# Reading a Tyrosine-Bearing Strand: A Minibinder Case Study

A tyrosine displayed on a beta strand dominates this site, with a lysine close by in the same strand and a pair of acidic residues a short way off. It belongs to an AsnC family transcriptional regulator from Paracoccaceae, and the sequence shown may be one domain of that protein. The structures and binding effects described here are all computational predictions; none was measured.

Target: MHCVFVQFRCTPGKTYEVARAIYDREIVSELFSTSGDWDLIAKVYIPADEDVGHYLSENLFGVPDIVRTLTTMTFKAF

Starting design, an 83-residue minibinder: GPAERAALVRRLAERVVALILRDPDLRARAAKKETAAERVRFLRNVVFELLEKNFPEARELTDEEAERVLELVADRIGELLAQ

Here is the predicted structure of the unmutated complex.
């Protein structure tokens, strides 16, 4: 089993609302608020036969106040 | 061997089903899914998180075996909750 990590930059003051909306999309296994230049990090298991970018775009479509994302691919769990 | 791997997959699926059924929120959300595809989509992160957090032997599953666990869980949940 492997996953990707997605970091989110949110509109200032909107992080909780964004987190709730992402959580309600039922695609994350874990979601945390973070310090620094990013506001949230999510752990997401991607179907093996799907494009990661399309899967994330389709499942996060319409969530307001996401300014930027950064997706980190993983290949092997230790 | 192959029989032992198949037995592991089935055992893990049964244990994950039990964990889902004991969680009223997960059970209610799973019961709302009307198609097999919707159940698999909803259950992917649930099943893989439960496997990772509760069963160390799940780390040895191949991707194909993990997908098989997910399929078995989704099928069983569909049988039990689709009313």

The tyrosine is target Y45, and the lysine is K43. The acids are E26, in a loop, and E30, in a strand. Target M1 adds an apolar patch.

In the starting design, helix 3 of the binder did most of the work. Binder N45 hydrogen-bonded to the backbone of target I27, S29 and Y45, while binder F48 sat against target M1 and Y45. Charged binder residues surrounded them: R29 and K33 paired with target E26, K53 with E30, and E52 with K43.

## 1. E49N

The first mutant changed E49, in helix 3 of the binder. This glutamate lay against target S29, with its negative charge close to that of target E30.

Predicted binding was improved, and the mutant became the best design so far. N49 kept the contact with S29 without the like charge near E30. Relief of that repulsion is the likely reason.

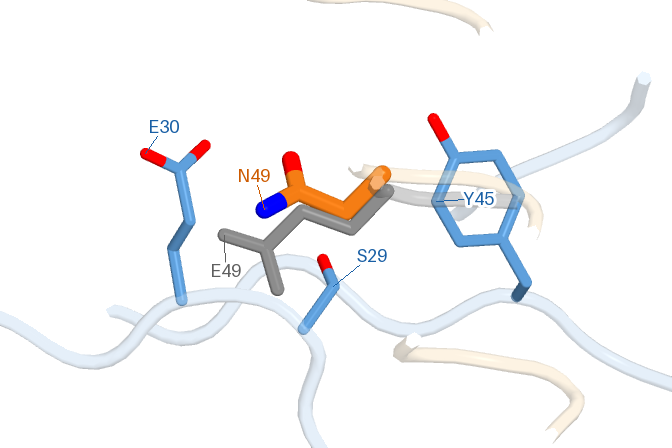
Close-up of E49N beside target S29, E30 and Y45, with the old side chain in gray, the new one in orange and target residues in blue. Each close-up shows one of several predicted models, with close polar atoms joined by dashes; the discussion ignores those that don't recur across predictions.

## 2. F42E

This change fell on F42, a helix 3 residue whose aromatic ring rested on target E26.

The predicted effect was strongly negative, and the change was not kept. The model gave no pose reliable enough to read contacts from. A glutamate here would probably bring a second negative charge towards E26.

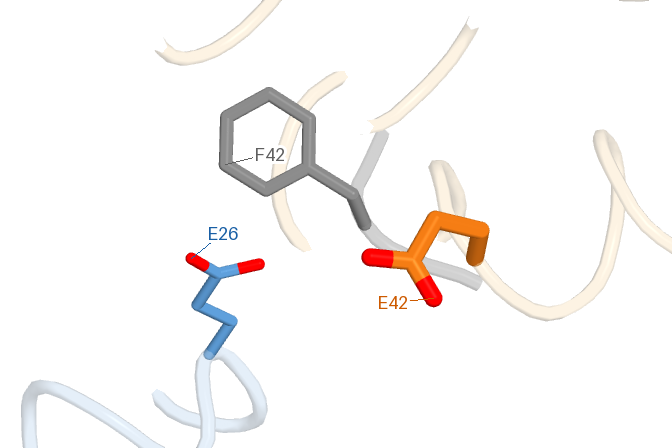
Close-up of F42E beside target E26.

## 3. N49V

Position 49 was changed again, from asparagine to valine. N49 was in contact with target S29.

Predicted binding was greatly reduced, so N49 stayed. V49 still touched S29, but binder L51 and A66 both lost their contacts with target M1. Valine cannot hydrogen-bond through its side chain, which may suit a serine poorly, though this hardly accounts for so large a drop.

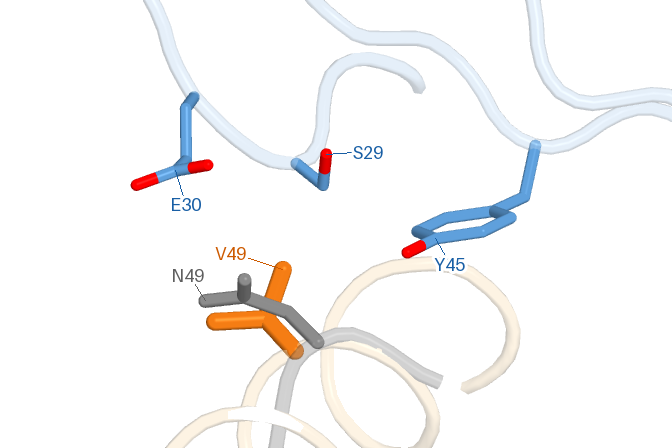
Close-up of N49V beside target S29, E30 and Y45.

## 4. R41Y/E52K/K53L

Three helix 3 residues changed together. R41 hydrogen-bonded to target N59 and to the backbone of R25. E52 formed a salt bridge with target K43 and a hydrogen bond to Y45. K53 formed a salt bridge with E30, although it also lay near K43.

The mutant was predicted to destabilize the complex severely, and it was dropped. No dependable pose emerged. E52K would set a positive charge near K43, a plausible problem, but the three effects cannot be separated.

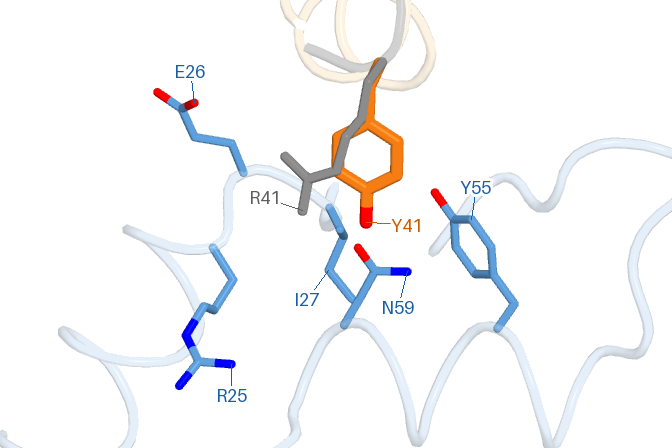
The R41Y change, laid onto the earlier design's pose, beside target R25, E26, I27, Y55 and N59.

## 5. F48H/L51Y/D63N

The next mutant altered the region around target M1. F48 touched M1 and Y45, L51 lay against M1, and D63, in a binder loop, only grazed M1.

Predicted binding fell sharply, and the best design so far stood. The interface could not be modelled with confidence. Histidine and tyrosine are more polar than the residues they replaced, which may suit M1 less well; no single change can be blamed.

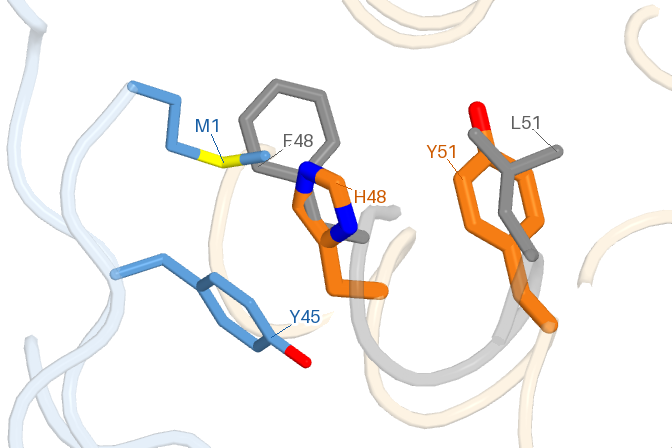
Close-up of F48H and L51Y beside target M1 and Y45.

## 6. R44Q

R44, in helix 3, lay along target Y45 and P47. Here it became glutamine.

The predicted effect was strongly negative, and R44 was retained. Again no trustworthy pose was found. Glutamine is shorter than arginine and uncharged, so it probably covers less of this surface.

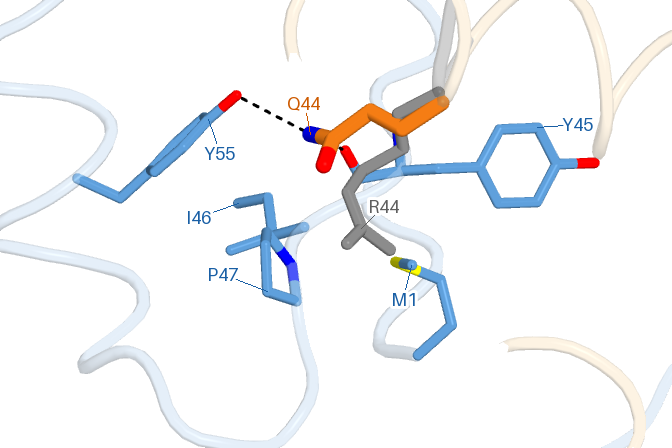
Close-up of R44Q beside target M1, Y45, I46, P47 and Y55.

## 7. D25N

D25, in helix 2, made only slight contact with target Y23. The change to asparagine removed its charge and barely altered its size.

Predicted binding was essentially unchanged, and the best design so far was left as it was. N25 grazed Y23 just as D25 had. Elsewhere, binder R59 lost a hydrogen bond to the backbone of target F78. So slight a contact probably leaves little to gain or lose.

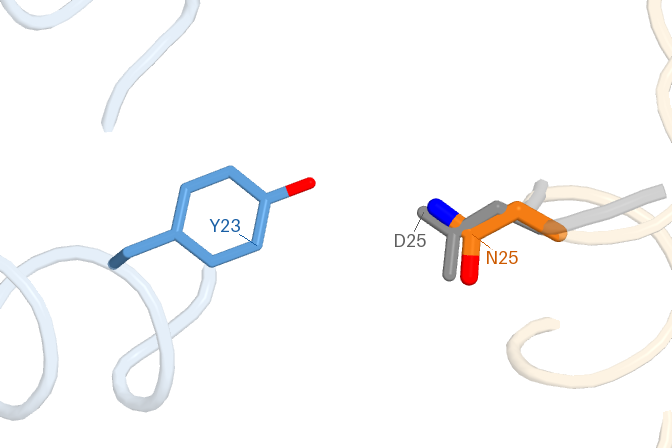
Close-up of D25N beside target Y23.

## 8. F48M

Position 48 was now tested alone, with methionine replacing the phenylalanine that touched target M1 and Y45.

The change was predicted to stabilize the complex by a large margin, and it was carried forward. M48 touched the same two residues. Around it, binder E52 now rested on Y45 and E67 on M1, while L51 and A66 moved out of contact with M1. Methionine is apolar like phenylalanine but more flexible, which may have let the neighbouring side chains settle better.

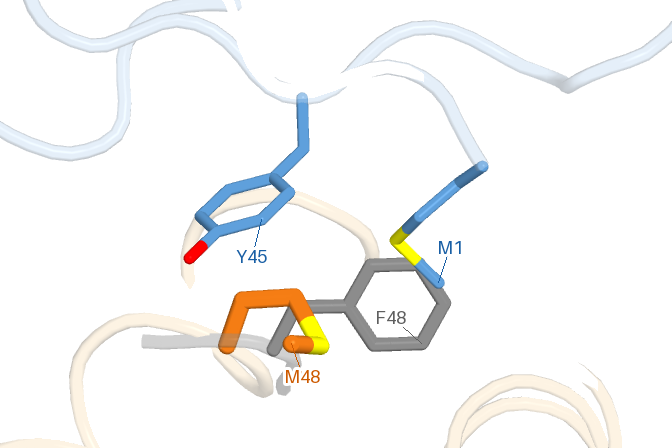
Close-up of F48M beside target M1 and Y45.

## 9. E52D/K53H/A66P

Two helix 3 changes were joined by one in helix 5. E52 held target K43 and Y45 but lay near the like charge of E30. K53 formed a salt bridge with E30, and A66 just reached M1.

Predicted binding was improved, and all three changes were kept. D52 retained the salt bridge with K43 and the hydrogen bond to Y45, without the close approach to E30. H53 made a hydrogen bond to E30 in place of the salt bridge, and P66 still skimmed M1. Binder R29 exchanged a salt bridge with target D24 for a hydrogen bond to Y23. Less repulsion at E30 may have helped, but the gain belongs to the group.

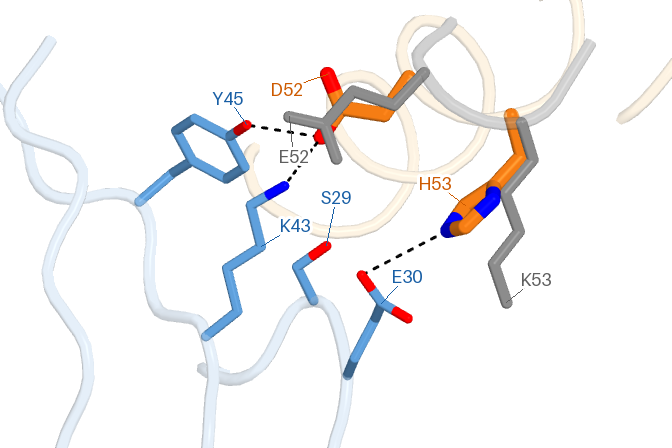
Close-up of E52D and K53H beside target S29, E30, K43 and Y45.

## 10. L70K

L70, in helix 5, made marginal contact with target M1. This mutant gave it a lysine.

Predicted binding was greatly reduced, and L70 remained. K70 had no lasting contact with the target. A charged side chain is a poor match for apolar M1, yet the original contact was too small to explain the whole loss.

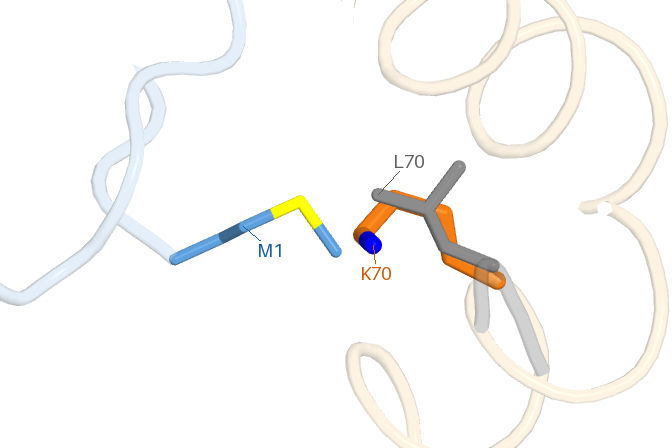
Close-up of L70K beside target M1.

## 11. D52S

D52 held target K43 by a salt bridge and Y45 by a hydrogen bond. The change to serine left a small, neutral side chain.

The mutant was predicted to destabilize the complex, plainly though not among the most severe cases, and D52 was kept. S52 lost both interactions and only brushed E30. The missing negative charge opposite K43 is the likely reason.

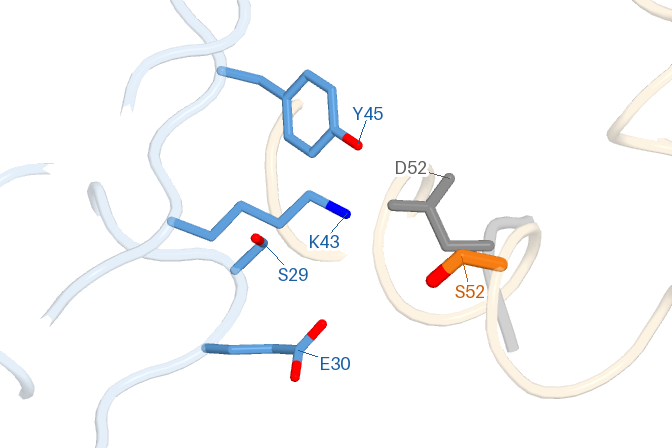
Close-up of D52S beside target S29, E30, K43 and Y45.

## 12. M48F/N49E/P66A

This mutant restored three starting residues at once. M48 touched target M1 and Y45, N49 hydrogen-bonded to the backbone of S29, and P66 sat at the fringe of M1.

The predicted effect was strongly negative, and the restored residues were rejected. E49 gained a salt bridge with K43 and a hydrogen bond to Y45, but again lay close to E30. F48 kept both its contacts, and L51 regained M1. Meanwhile R44 lost M1 and I46, and N45 lost its hydrogen bond to the S29 backbone. Renewed repulsion at E30 may have contributed; the three shares remain unknown.

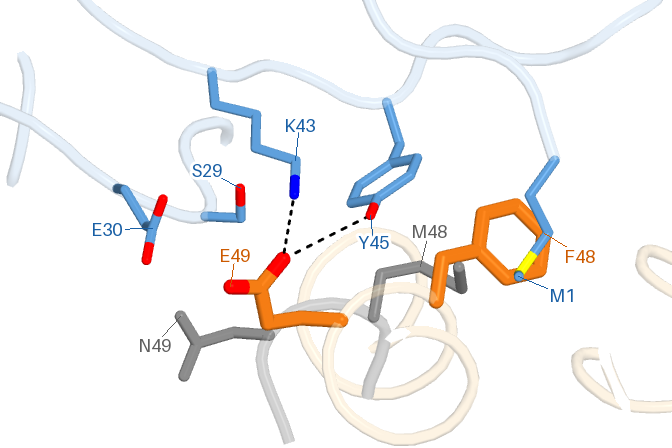
Close-up of N49E and M48F beside target M1, S29, E30, K43 and Y45.

## 13. D25V/F42H/L70F

Three separate positions changed here. D25 grazed target Y23, F42 rested on E26, and L70 touched the margin of M1.

Predicted binding dropped steeply, and none of the changes was adopted. H42 stayed on E26 and added a hydrogen bond, F70 still skimmed M1, and V25 lost Y23. The wider cost was at binder N45, which lost its contacts with target Y45, including the backbone hydrogen bond. Why it shifted is not clear from the contacts.

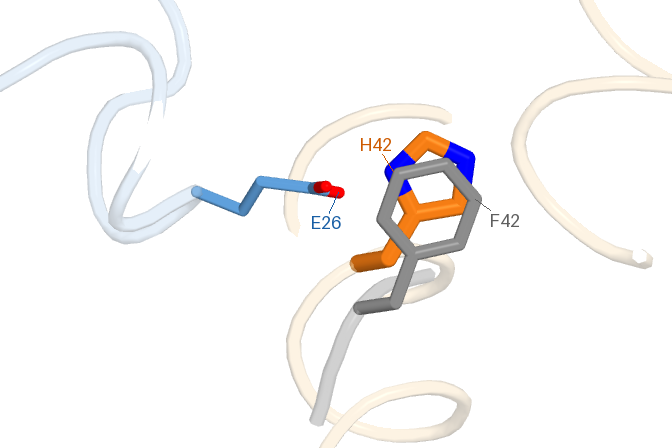
Close-up of F42H beside target E26.

## 14. N45Y

N45 hydrogen-bonded to the backbone of target I27, S29 and Y45, and lay against those residues and V28. This mutant replaced it with tyrosine.

The change was predicted to destabilize the complex severely, and N45 was kept. The new tyrosine touched target E26, I27, V28 and S29, but made none of the three hydrogen bonds and lost contact with target Y45. Its bulk probably prevented the close fit that asparagine had.

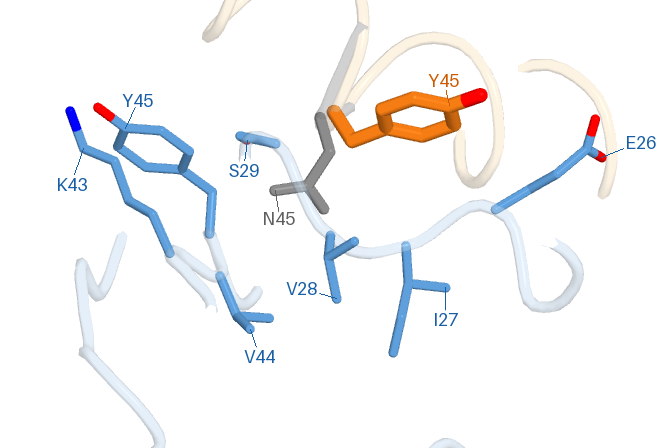
Close-up of N45Y beside target E26, I27, V28, S29, K43, V44 and Y45.

## 15. N45D

The same asparagine, with the same backbone hydrogen bonds, was next changed to aspartate, which is almost identical in size.

Predicted binding was again greatly reduced, and the best design so far did not change. No contacts could be read with confidence. Aspartate swaps the amide for a negative charge, probably a poor exchange on a stretch of target that also carries E26 and E30.

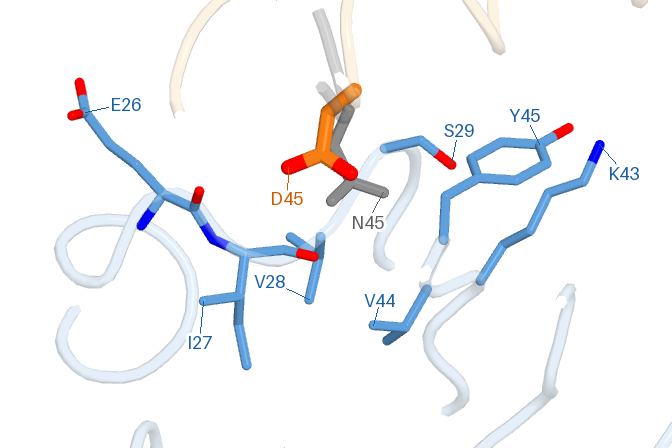
Close-up of N45D beside target E26, I27, V28, S29, K43, V44 and Y45.

## 16. D25P

D25, still only grazing target Y23, was changed to proline.

Predicted binding stayed about the same, and the change was not carried forward. P25 had no steady contact with the target, and binder R29 lost its hydrogen bond to Y23. The weak original contact fits the small effect.

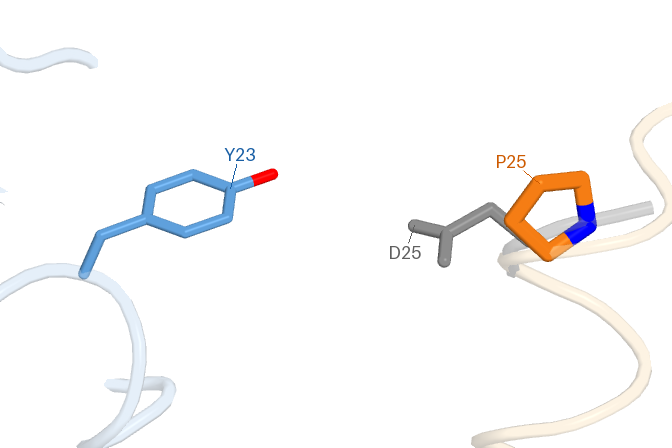
Close-up of D25P beside target Y23.

## 17. R29V/F42M/N45L

This mutant removed polar groups at two positions and an aromatic ring at a third. R29 hydrogen-bonded to target Y23 and lay against it, F42 rested on E26, and N45 held the backbone of I27, S29 and Y45.

The predicted effect was strongly negative, and the mutant was abandoned. Its pose was too uncertain to interpret. Neither valine nor leucine can replace the lost side-chain hydrogen bonds, a likely part of the cause.

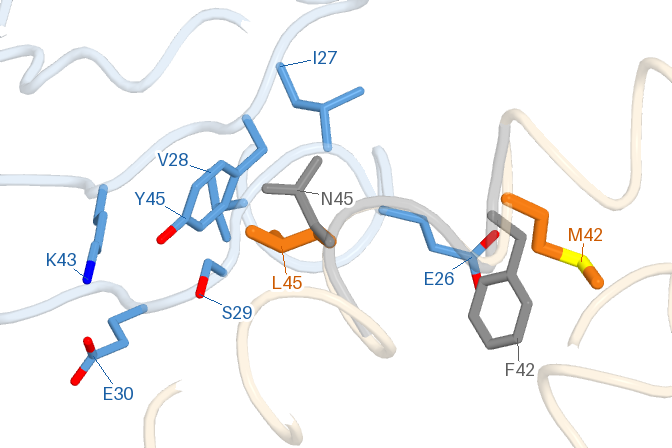
N45L and F42M, laid onto the earlier design's pose, beside target E26, I27, V28, S29, E30, K43 and Y45.

## 18. R41W/R44H/N45P

Three helix 3 residues changed together. R41 hydrogen-bonded to target N59 and the R25 backbone, R44 spanned M1, Y45, I46 and P47, and N45 made its three backbone hydrogen bonds.

Predicted binding was greatly reduced, and the best design so far was retained. No reliable pose resulted. Proline lacks the amide side chain of N45, and it also tends to disrupt helices, but the separate contributions are unresolved.

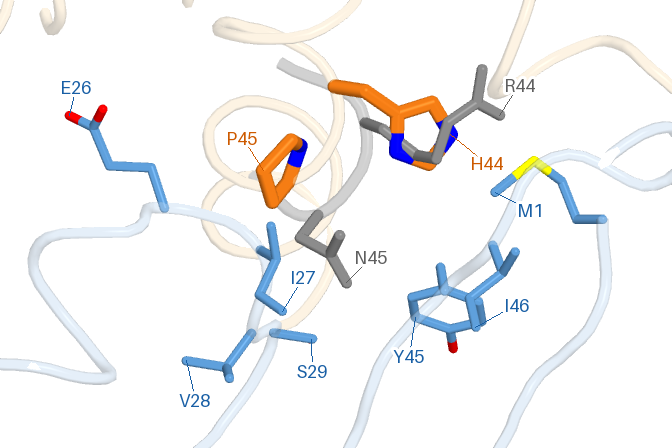
Close-up of N45P and R44H beside target M1, E26, I27, V28, S29, Y45 and I46.

## The final design

The overall best was the mutant from section 9. It carried E49N, F48M, E52D, K53H and A66P, and its predicted binding was far better than that of the starting design.

Final design: GPAERAALVRRLAERVVALILRDPDLRARAAKKETAAERVRFLRNVVMNLLDHNFPEARELTDEEPERVLELVADRIGELLAQ

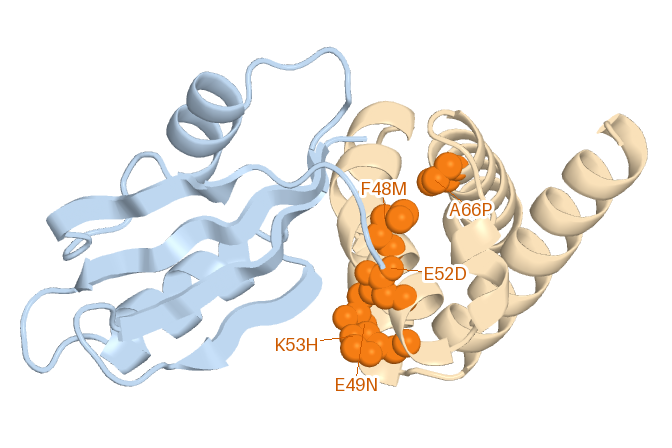
The whole final complex, with the target in pale blue, the binder in pale orange and the side chains that differ from the start as orange spheres.

## What this target wants from a binder

The predictions favor asparagine at binder position 45, where its side chain reaches the backbone of target I27, S29 and Y45. Tyrosine and aspartate each failed there alone; leucine and proline failed only in company.

At position 48 they favor a flexible apolar side chain facing target M1 and Y45: methionine clearly surpassed phenylalanine. Position 49, near S29 and E30, favors a neutral polar residue, since asparagine did better than glutamate or valine.

Position 52 needs an acid for K43, as the serine mutant showed. Whether aspartate is better than glutamate was never isolated, nor were the merits of H53 and P66. Arginine is favored at 44, where glutamine fared badly. R41 and R29 make useful-looking hydrogen bonds, but were changed only alongside other residues.

Apolar side chains are favored at 42 and 70, where glutamate and lysine, respectively, were costly. Position 25 tolerated asparagine and proline, so it offers little leverage.

Above all, the predictions advise against adding negative charge near E26 and E30, or giving up the hydrogen bonds of N45 for bulk.